# Reading the interface of an LSm3 minibinder

How does a small protein grip a surface where oily side chains, backbone polar groups and charges lie side by side? Covering the oily parts displaces water, but any polar group buried along the way needs a new partner. This is the problem posed by the U6 snRNA-associated Sm-like protein LSm3, approached here with a 69-residue minibinder.

Target sequence: MTDVDTSGGSEPLDLIGLSLNENVFVKLRGGRELYGLLHAYDIHCSMVLGNVEETVFEYVEGSPKLEARKKKSEMLFVRGDSVILVTSNPPKRP

Starting binder: SPAADGVVVFNVRKVKDNPAEDERTYEEMRRRIVAEGRPGIRFVFVVEGRAYLVPLADPFRFLDELYAQ

Predicted starting complex, target first:
């Protein structure tokens, strides 16, 4: 029709579907980062992640600067409006 | 499905009543494409519930057209 194949539809997002039940990296607004198994997603970038490791930057008492803290969750729902990016193969080692 | 080494999905969300944040987001996406672009990496923009595969040859023209609206 006017919008054939994958242009402007949901098909390009299906590339992340190759990572269903595999780990993905998610960067959220506010500097938070997630690494976990991709159980589900939608066209708005909302996701259900499993075995999640979350990195949160916080001020900790006794520290003059932000420190990275790791948190774990067995299951996490991520609202798409908080997502900056999702990637299947992040080179995130500092 | 095509063989790809990875995919980066940007959630391109215009912030109501904050065009300065939209410009910052635009510049960040340009910066990430330059920094993370390599053969085998595919970029996808999600805009208001629609996903667009970004052409490797000219990703910035596509992005500029999206933000020209």
């Amino acid at each position: 029709m006017t919008d054939v194949d994958t242009s402007g539809g949901s098909e390009p997002l299906d590339l992340i579907g190759l990572s269903l039940n595999e780990n993905v990296f998610v960067k959220l607004r506010g500097g938070r980062e997630l690494y976990g198994l991709l159980h589900a997603y939608d066209i708005h970038c909302s996701m259900v992640l499993g075995n999640v490791e979350e990195t949160v930057f916080e001020y900790v008492e006794g520290s003059p600067k932000l420190e990275a803290r790791k948190k774990k969750s067995e299951m996490l729902f991520v609202r798409g409006d908080s997502v900056i990016l999702v990637t299947s193969n992040p080179p995130k080692r500092p | 499905s095509p063989a790809a080494d990875g995919v980066v999905v940007f959630n391109v969300r215009k912030v109501k009543d904050n065009p300065a944040e939209d410009e910052r987001t635009y510049e960040e996406m340009r910066r990430r494409i330059v920094a993370e672009g390599r053969p085998g990496i595919r970029f996808v923009f999600v805009v208001e519930g629609r996903a667009y595969l970004v052409p490797l040859a000219d990703p910035f023209r596509f992005l500029d057209e999206l933000y020209a609206q």

All structures here are computed, and every gain, loss or neutral effect is an estimate rather than a measurement. Each mutant is built on and compared with the baseline, the best design up to that point. Mutations are always in the binder.

## The first strand and its surroundings

The binder's first strand, Val7 to Asn11, pairs with the target's backbone from Ile84 to Ser88. What happens if glycine 6, in the loop just before it, changes to alanine?

Prediction: The mutation is expected to hurt badly. Gly6 only grazes target Ser88 and Asn89, yet the mutant has no reliable docked position. Such light contact does not explain the loss; the loop may need a backbone shape that glycine adopts most easily.

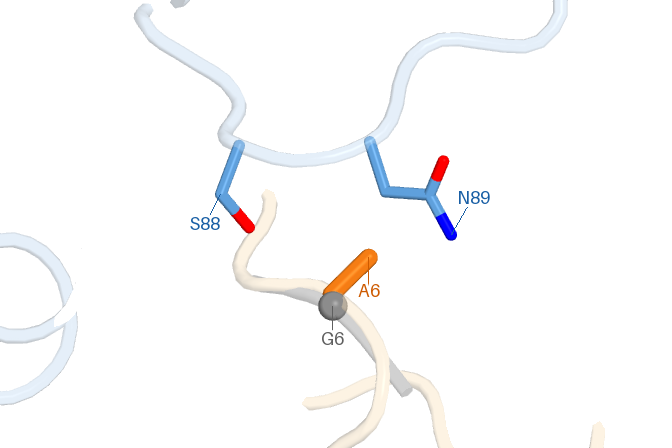
Glycine 6 to alanine, overlaid on the baseline pose near target Ser88 and Asn89, with the old residue gray, the new one orange and target residues blue. Each close-up shows one of several predicted models, with close polar atoms joined by dashes; the discussion ignores those that don't recur across predictions.

Within the strand, what comes of changing phenylalanine 10 to isoleucine?

Prediction: The modelled interface deteriorates. Phe10 rests against target Leu85, whereas isoleucine only brushes Ile84 and Leu85, and binder Glu21 loses its salt bridge to target Arg29. Isoleucine suits strands but probably lacks the ring's reach.

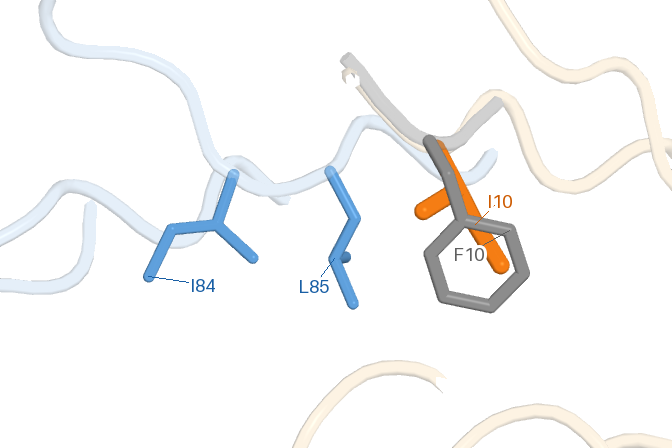
Phenylalanine 10 to isoleucine, with target Ile84 and Leu85.

How does the end of the strand respond to asparagine 11 to aspartate?

Prediction: This is expected to reduce affinity sharply, and no dependable complex emerges. Asn11 lies against target Cys45 and Val83, pairs its backbone with Ile84, and hydrogen-bonds to the backbone of Gly80 and Val83. Aspartate has a similar shape but is charged and cannot donate side-chain hydrogen bonds, a likely mismatch with backbone carbonyls.

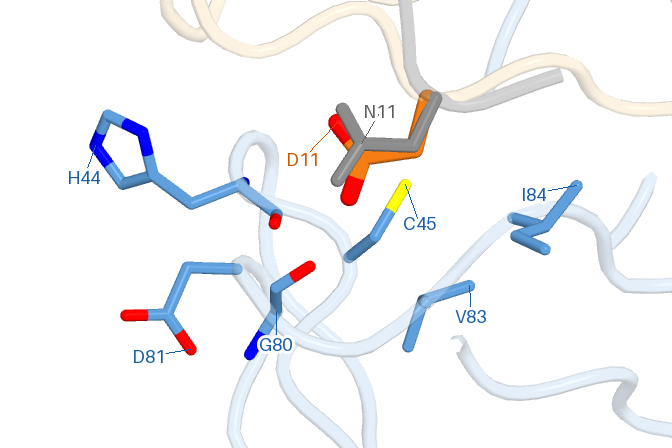
Asparagine 11 to aspartate, overlaid on the baseline pose near target Cys45, Gly80, Val83 and Ile84.

In the binder's first helix, what does arginine 32 to lysine do?

Prediction: The modelled interface is essentially unchanged, and the baseline stays. Arg32 leans on target Leu85 but sits near the like-charged Lys27. Lysine keeps neither interaction and just skims Thr87, while binder Val7 loses a backbone hydrogen bond to Thr87. Lost contact may offset reduced repulsion.

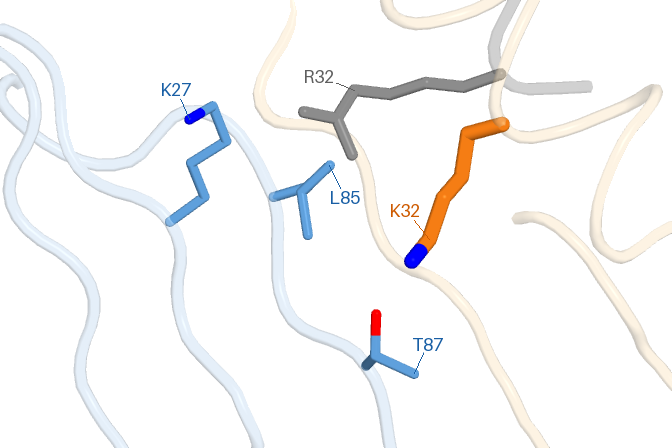
Arginine 32 to lysine, with target Lys27, Leu85 and Thr87.

On the third strand, what follows from alanine 51 to isoleucine?

Prediction: The modelled interface deteriorates severely, leaving the binder's placement uncertain. Ala51 nestles against target Pro12 and Leu13 while its backbone bonds to Gly8 and Gly9. A bulky, branched side chain may not fit so close to the target.

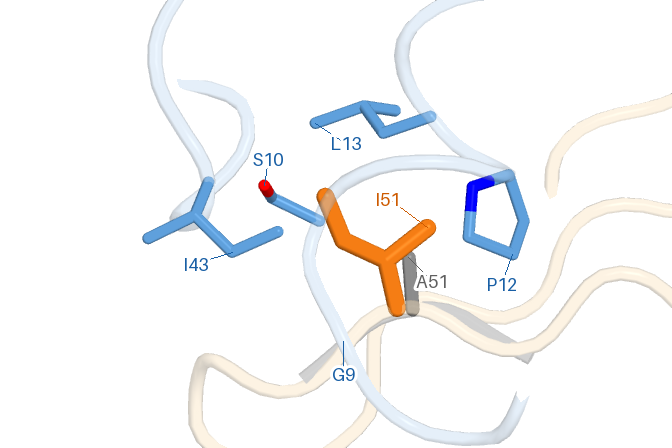
Alanine 51 to isoleucine, overlaid on the baseline pose near target Gly9, Pro12 and Leu13.

What if asparagine 11 to tyrosine is combined with alanine 51 to tyrosine?

Prediction: The pair is expected to hurt greatly, with no trustworthy binding arrangement. Large rings replace both the amide that bonds to the target backbone and the methyl beside target Pro12 and Leu13. Crowding is plausible at either position, but their effects cannot be separated.

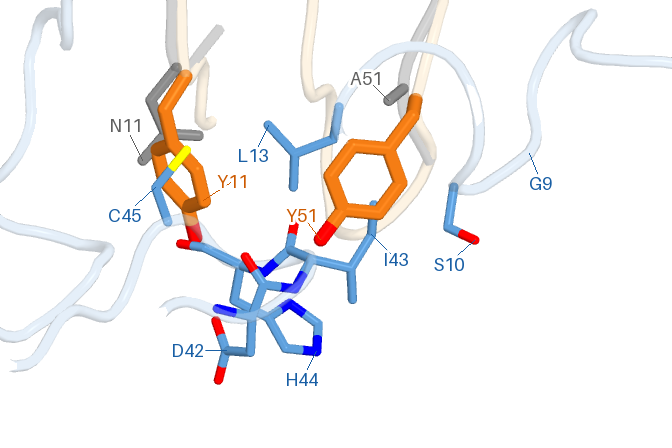
Asparagine 11 to tyrosine and alanine 51 to tyrosine, overlaid on the baseline pose near target Gly9, Leu13, His44 and Cys45.

Back on the first strand, how do valine 7 to alanine and valine 8 to aspartate fare together?

Prediction: They are expected to reduce affinity steeply, and the model cannot place the binder with confidence. Val7 covers target Leu15 and Ile16, and Val8 meets Thr87. Alanine offers less nonpolar surface, while aspartate adds charge and favors strands poorly. Either could undermine the pairing.

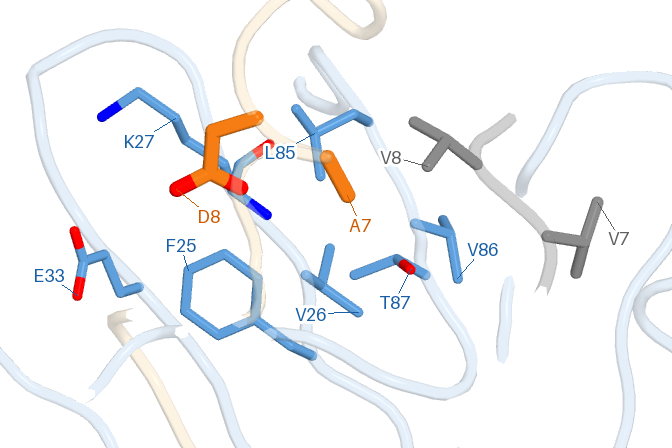
Valine 7 to alanine and valine 8 to aspartate, overlaid on the baseline pose near target Lys27, Leu85, Val86 and Thr87.

## The first helix and nearby loops

What is the effect of arginine 32 to tyrosine?

Prediction: The modelled interface improves, and this mutant becomes the baseline. Tyrosine keeps the contact with target Leu85, reaches Pro91 and removes the positive charge near Lys27. Binder Arg13 and Thr25 gain hydrogen bonds to target Arg29, and Thr25 meets Ile84, although Asn11 loses its bond to the Val83 backbone. Since lysine also escapes Lys27 without benefit, the ring's packing probably matters.

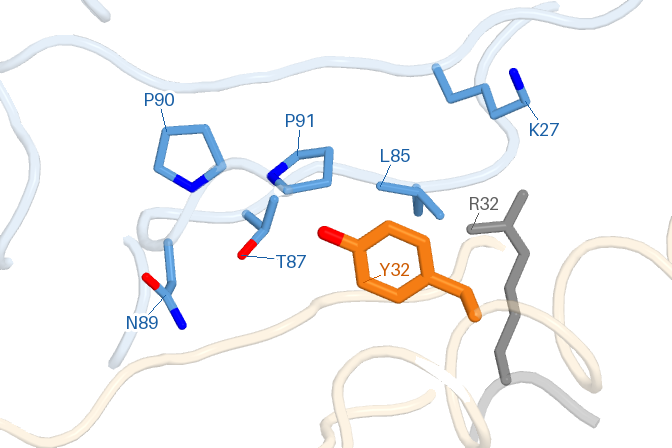
Arginine 32 to tyrosine, with target Lys27, Leu85, Thr87 and Pro91.

With Tyr32 in place, how does the loop take glycine 6 to glutamine?

Prediction: Glutamine is expected to hurt. It lies against target Asn89, which glycine scarcely reaches, but binder Thr25 loses contact with target Ile84. Alanine fares badly here too, so backbone freedom seems a better explanation than side-chain size.

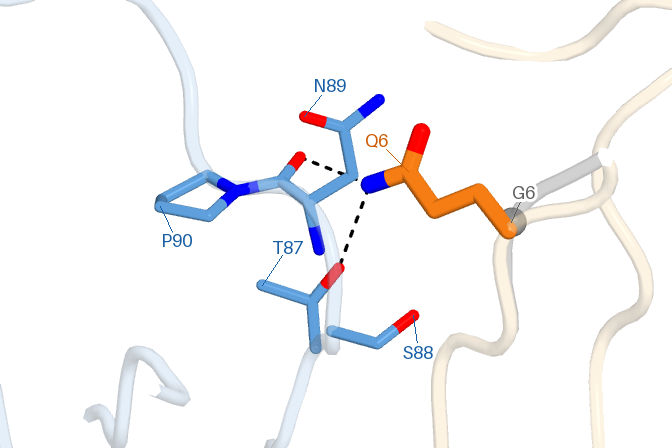
Glycine 6 to glutamine, with target Thr87, Ser88, Asn89 and Pro90.

What about arginine 13 to threonine, in the loop after the first strand, with phenylalanine 62 to isoleucine in the second helix?

Prediction: Together they are expected to reduce affinity. Arg13 makes a backbone hydrogen bond with target Arg29 and rests on Asp81; threonine holds neither, though binder Tyr32 gains a bond to the target's Asn89 backbone. Position 62 has no lasting target contact before or after, but could affect the binder's fold, so the cause remains open.

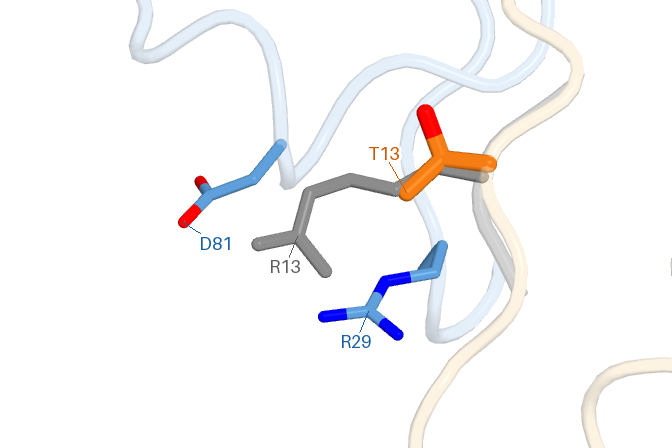
Arginine 13 to threonine, with target Arg29 and Asp81.

In the first helix, what does glutamate 21 to aspartate change?

Prediction: The effect is expected to be neutral, so Glu21 stays. The shorter acid still forms the salt bridge with target Arg29, suggesting that exact length matters little. Binder Thr25 loses its hydrogen bond to Arg29, while Tyr32 gains one to the target's Asn89 backbone.

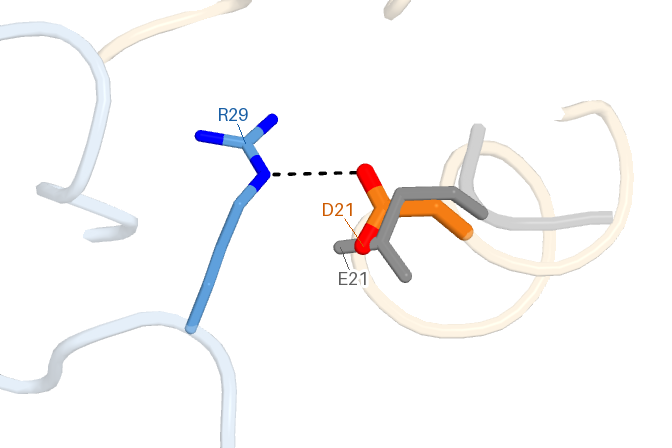
Glutamate 21 to aspartate, with target Arg29.

In the loop before the second strand, what results from isoleucine 41 to methionine?

Prediction: The mutation is expected to enhance affinity and joins the baseline. Isoleucine hardly reaches target Asn89, whereas methionine settles against it, probably because it is longer and more flexible. Binder Val8 also gains contact with target Leu85, Asn11 regains its bond to the Val83 backbone, and Tyr32 hydrogen-bonds to Thr87.

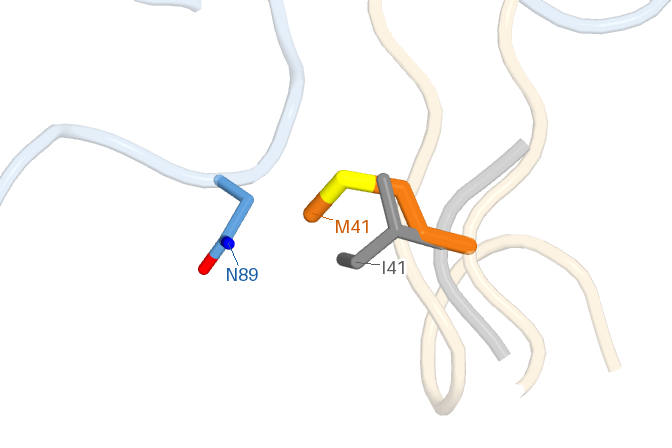
Isoleucine 41 to methionine, with target Asn89.

Returning to the helix, what happens with tyrosine 32 to leucine?

Prediction: The modelled interface deteriorates markedly. Tyr32 now spans target Leu85, Thr87 and Pro91, with hydrogen bonds to Thr87 and the Asn89 backbone. Leucine retains only a faint touch on Leu85. Binder Val9 also loses packing on target Val86, and Arg13 lets go of Arg29 and Asp81. Nonpolar character alone seems insufficient without tyrosine's reach and hydroxyl.

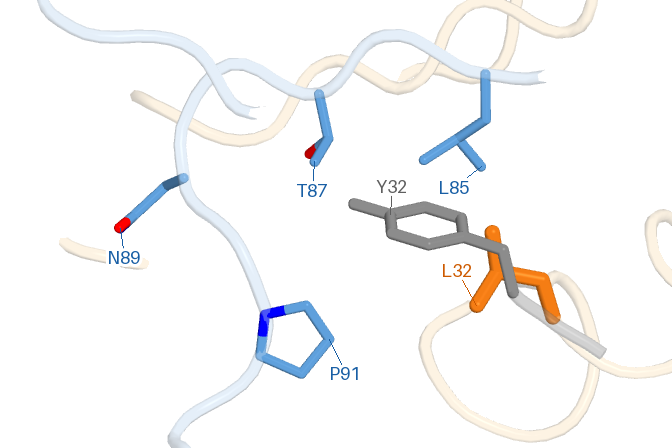
Tyrosine 32 to leucine, with target Leu85, Thr87, Asn89 and Pro91.

## Across the sheet and its flanks

How does arginine 13 to proline fare alongside valine 54 to alanine, in the third strand?

Prediction: This mutant is expected to reduce affinity. Proline, which constrains the backbone and has no amide hydrogen, loses the bond to target Arg29 and the contact with Asp81. Ala54 gives up a marginal contact with target Val4. Binder Asn11, Met29 and Tyr32 also lose interactions with target Val83, Ile84 and Thr87, respectively. Either mutation could be responsible.

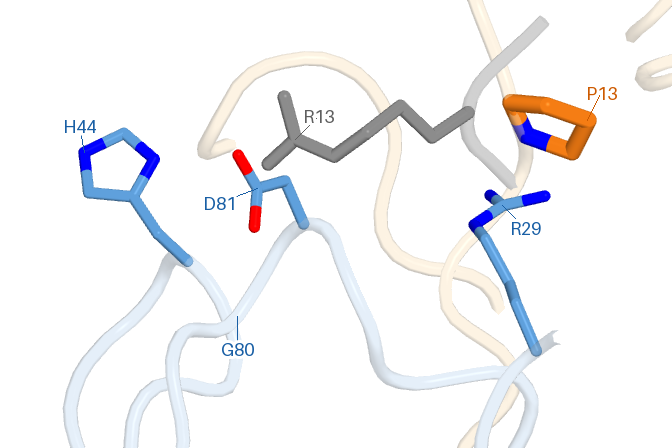
Arginine 13 to proline, with target Arg29, His44, Gly80 and Asp81.

What if glutamate 28 to tryptophan, in the first helix, accompanies alanine 51 to asparagine?

Prediction: The combination is expected to hurt. Trp28 spreads over target Lys27, Ile84 and Leu85 but forfeits glutamate's salt bridge to Lys27. In this baseline Ala51 contacts only target Leu13; asparagine adds Pro12 and a hydrogen bond to the Leu13 backbone. Binder Val46 reaches Leu13 too, but Val7 loses target Ile16 and its backbone bonding with Ser88. The local gains may come at the expense of strand pairing.

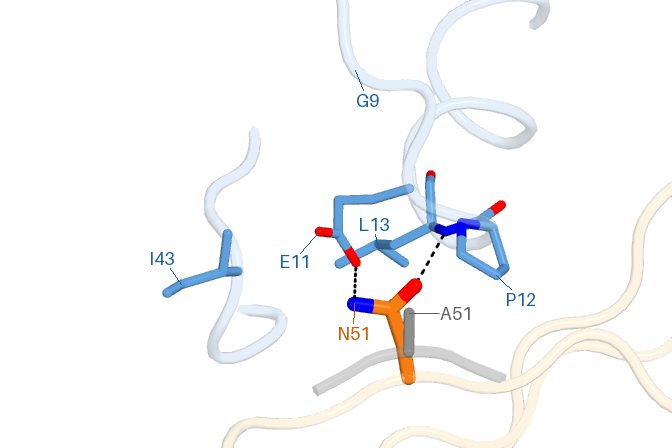
Alanine 51 to asparagine, with target Gly9, Pro12, Leu13 and Ile43.

On the first strand, what does valine 8 to phenylalanine bring?

Prediction: The modelled interface deteriorates. Valine contacts target Leu85 and Thr87, but the ring keeps only Thr87. Binder Glu28 and Met29 come away from target Ile84, and Tyr32 loses its hydrogen bond to Thr87. The extra bulk may nudge the helix out of place.

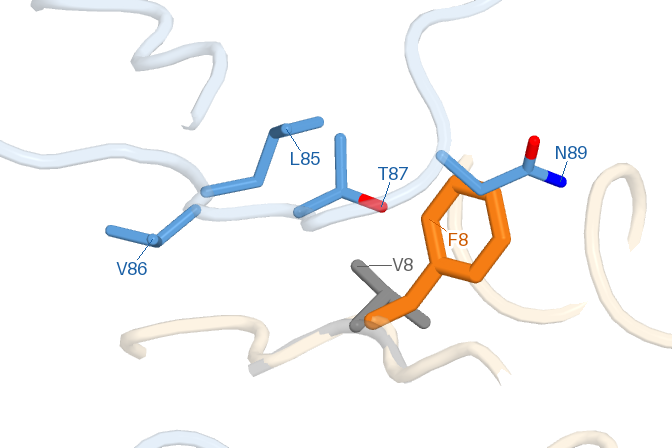
Valine 8 to phenylalanine, with target Leu85, Val86, Thr87 and Asn89.

How does alanine 51 to serine work out with proline 59 to valine, in the second helix?

Prediction: The pair is expected to help, and both enter the baseline. Serine keeps target Leu13, adds Pro12 and hydrogen-bonds to the Leu13 backbone. Binder Val46 gains packing on target Leu13 and Glu28 on Lys27, while Asn11 loses its bond to the Val83 backbone. Asparagine makes the same contacts at 51, but in this mutant Val7 keeps its hold. Serine's small size may suit the spot, though position 59, with no persistent target contact in either form, could contribute indirectly.

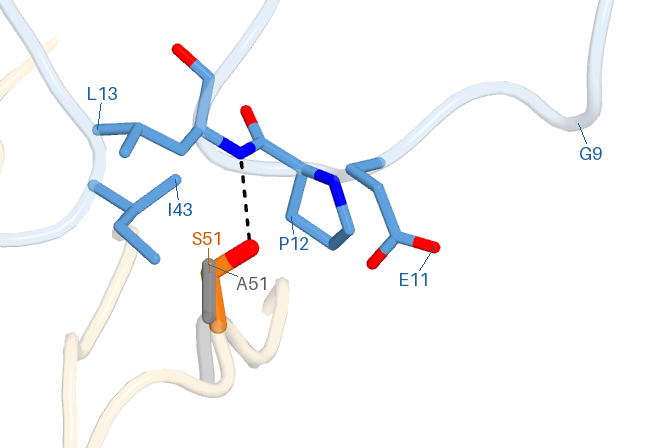
Alanine 51 to serine, with target Gly9, Pro12, Leu13 and Ile43.

Further along the third strand, what comes of leucine 53 to lysine?

Prediction: Affinity is expected to stay about level, and Leu53 is retained. Both residues lie against target Pro12 and Leu15. Lysine's hydrocarbon stem can presumably stand in for leucine while its charged tip stays in water.

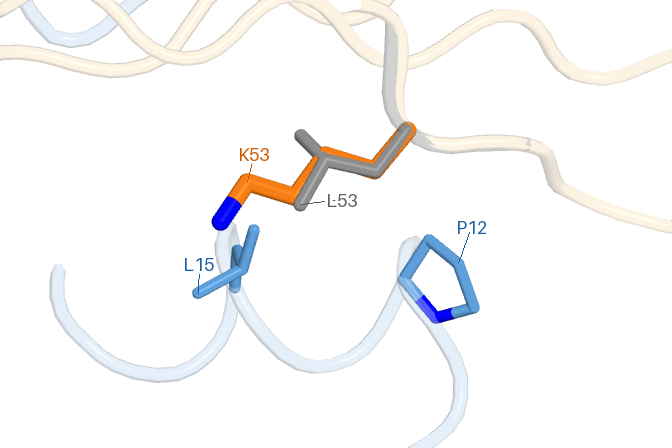
Leucine 53 to lysine, with target Pro12 and Leu15.

What follows when arginine 13 to isoleucine is paired with glutamate 28 to aspartate?

Prediction: The modelled interface holds steady, and neither mutation is kept. Ile13 preserves the backbone bond with target Arg29 and the packing on Asp81, which the threonine and proline mutants lose. Positive charge therefore seems dispensable here. Asp28 still meets target Ile84 but no longer packs against Lys27.

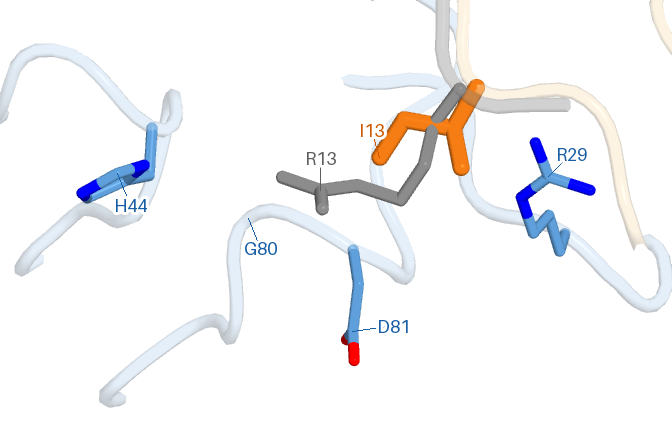
Arginine 13 to isoleucine, with target Arg29, His44, Gly80 and Asp81.

## The interface as a whole

The best design carries arginine 32 to tyrosine, isoleucine 41 to methionine, alanine 51 to serine and proline 59 to valine. Its modelled interface is confidently predicted and greatly improved over the start.

Final binder: SPAADGVVVFNVRKVKDNPAEDERTYEEMRRYIVAEGRPGMRFVFVVEGRSYLVPLADVFRFLDELYAQ

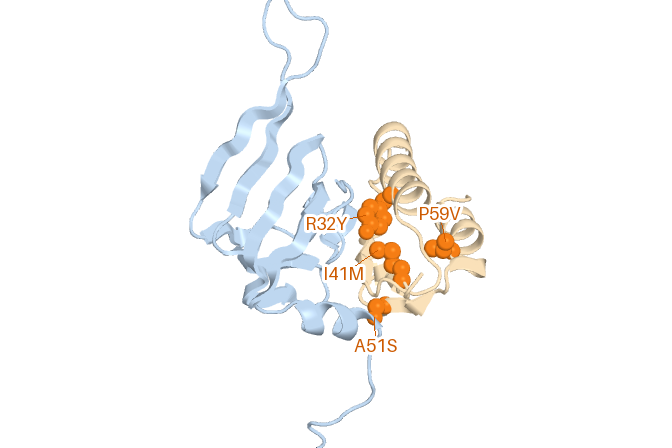
The final complex, with the target pale blue, the binder pale orange and side chains that differ from the start as orange spheres.

The predictions favor a binder strand paired with target Ile84 to Ser88. Valines at binder positions 7 and 9 cover target Leu13, Leu15 and Ile16, while compact Val8 and aromatic Phe10 meet Leu85. Gly6 is preferred just before the strand, and the neutral amide of Asn11 at its end, where it bonds to the target's Gly80 backbone.

Beside that strand, the models favor tyrosine at binder position 32, which packs on target Leu85 and hydrogen-bonds to Thr87 and Asn89, and flexible methionine at 41 against Asn89. By target Pro12 and Leu13, they favor a small residue at 51, with serine appearing in the best design together with Val59. There is more latitude at 21, where either acid pairs with target Arg29, at 53, where leucine or lysine serves, and at 13, provided its hold on target Arg29 and Asp81 survives.

The predictions argue against replacing Gly6, putting negative charge at 11, adding bulk at 8 or 51, or exchanging the rings at 10 and 32 for shorter aliphatic side chains. They also caution against accepting new local contacts that loosen the paired strand or the helix beside it.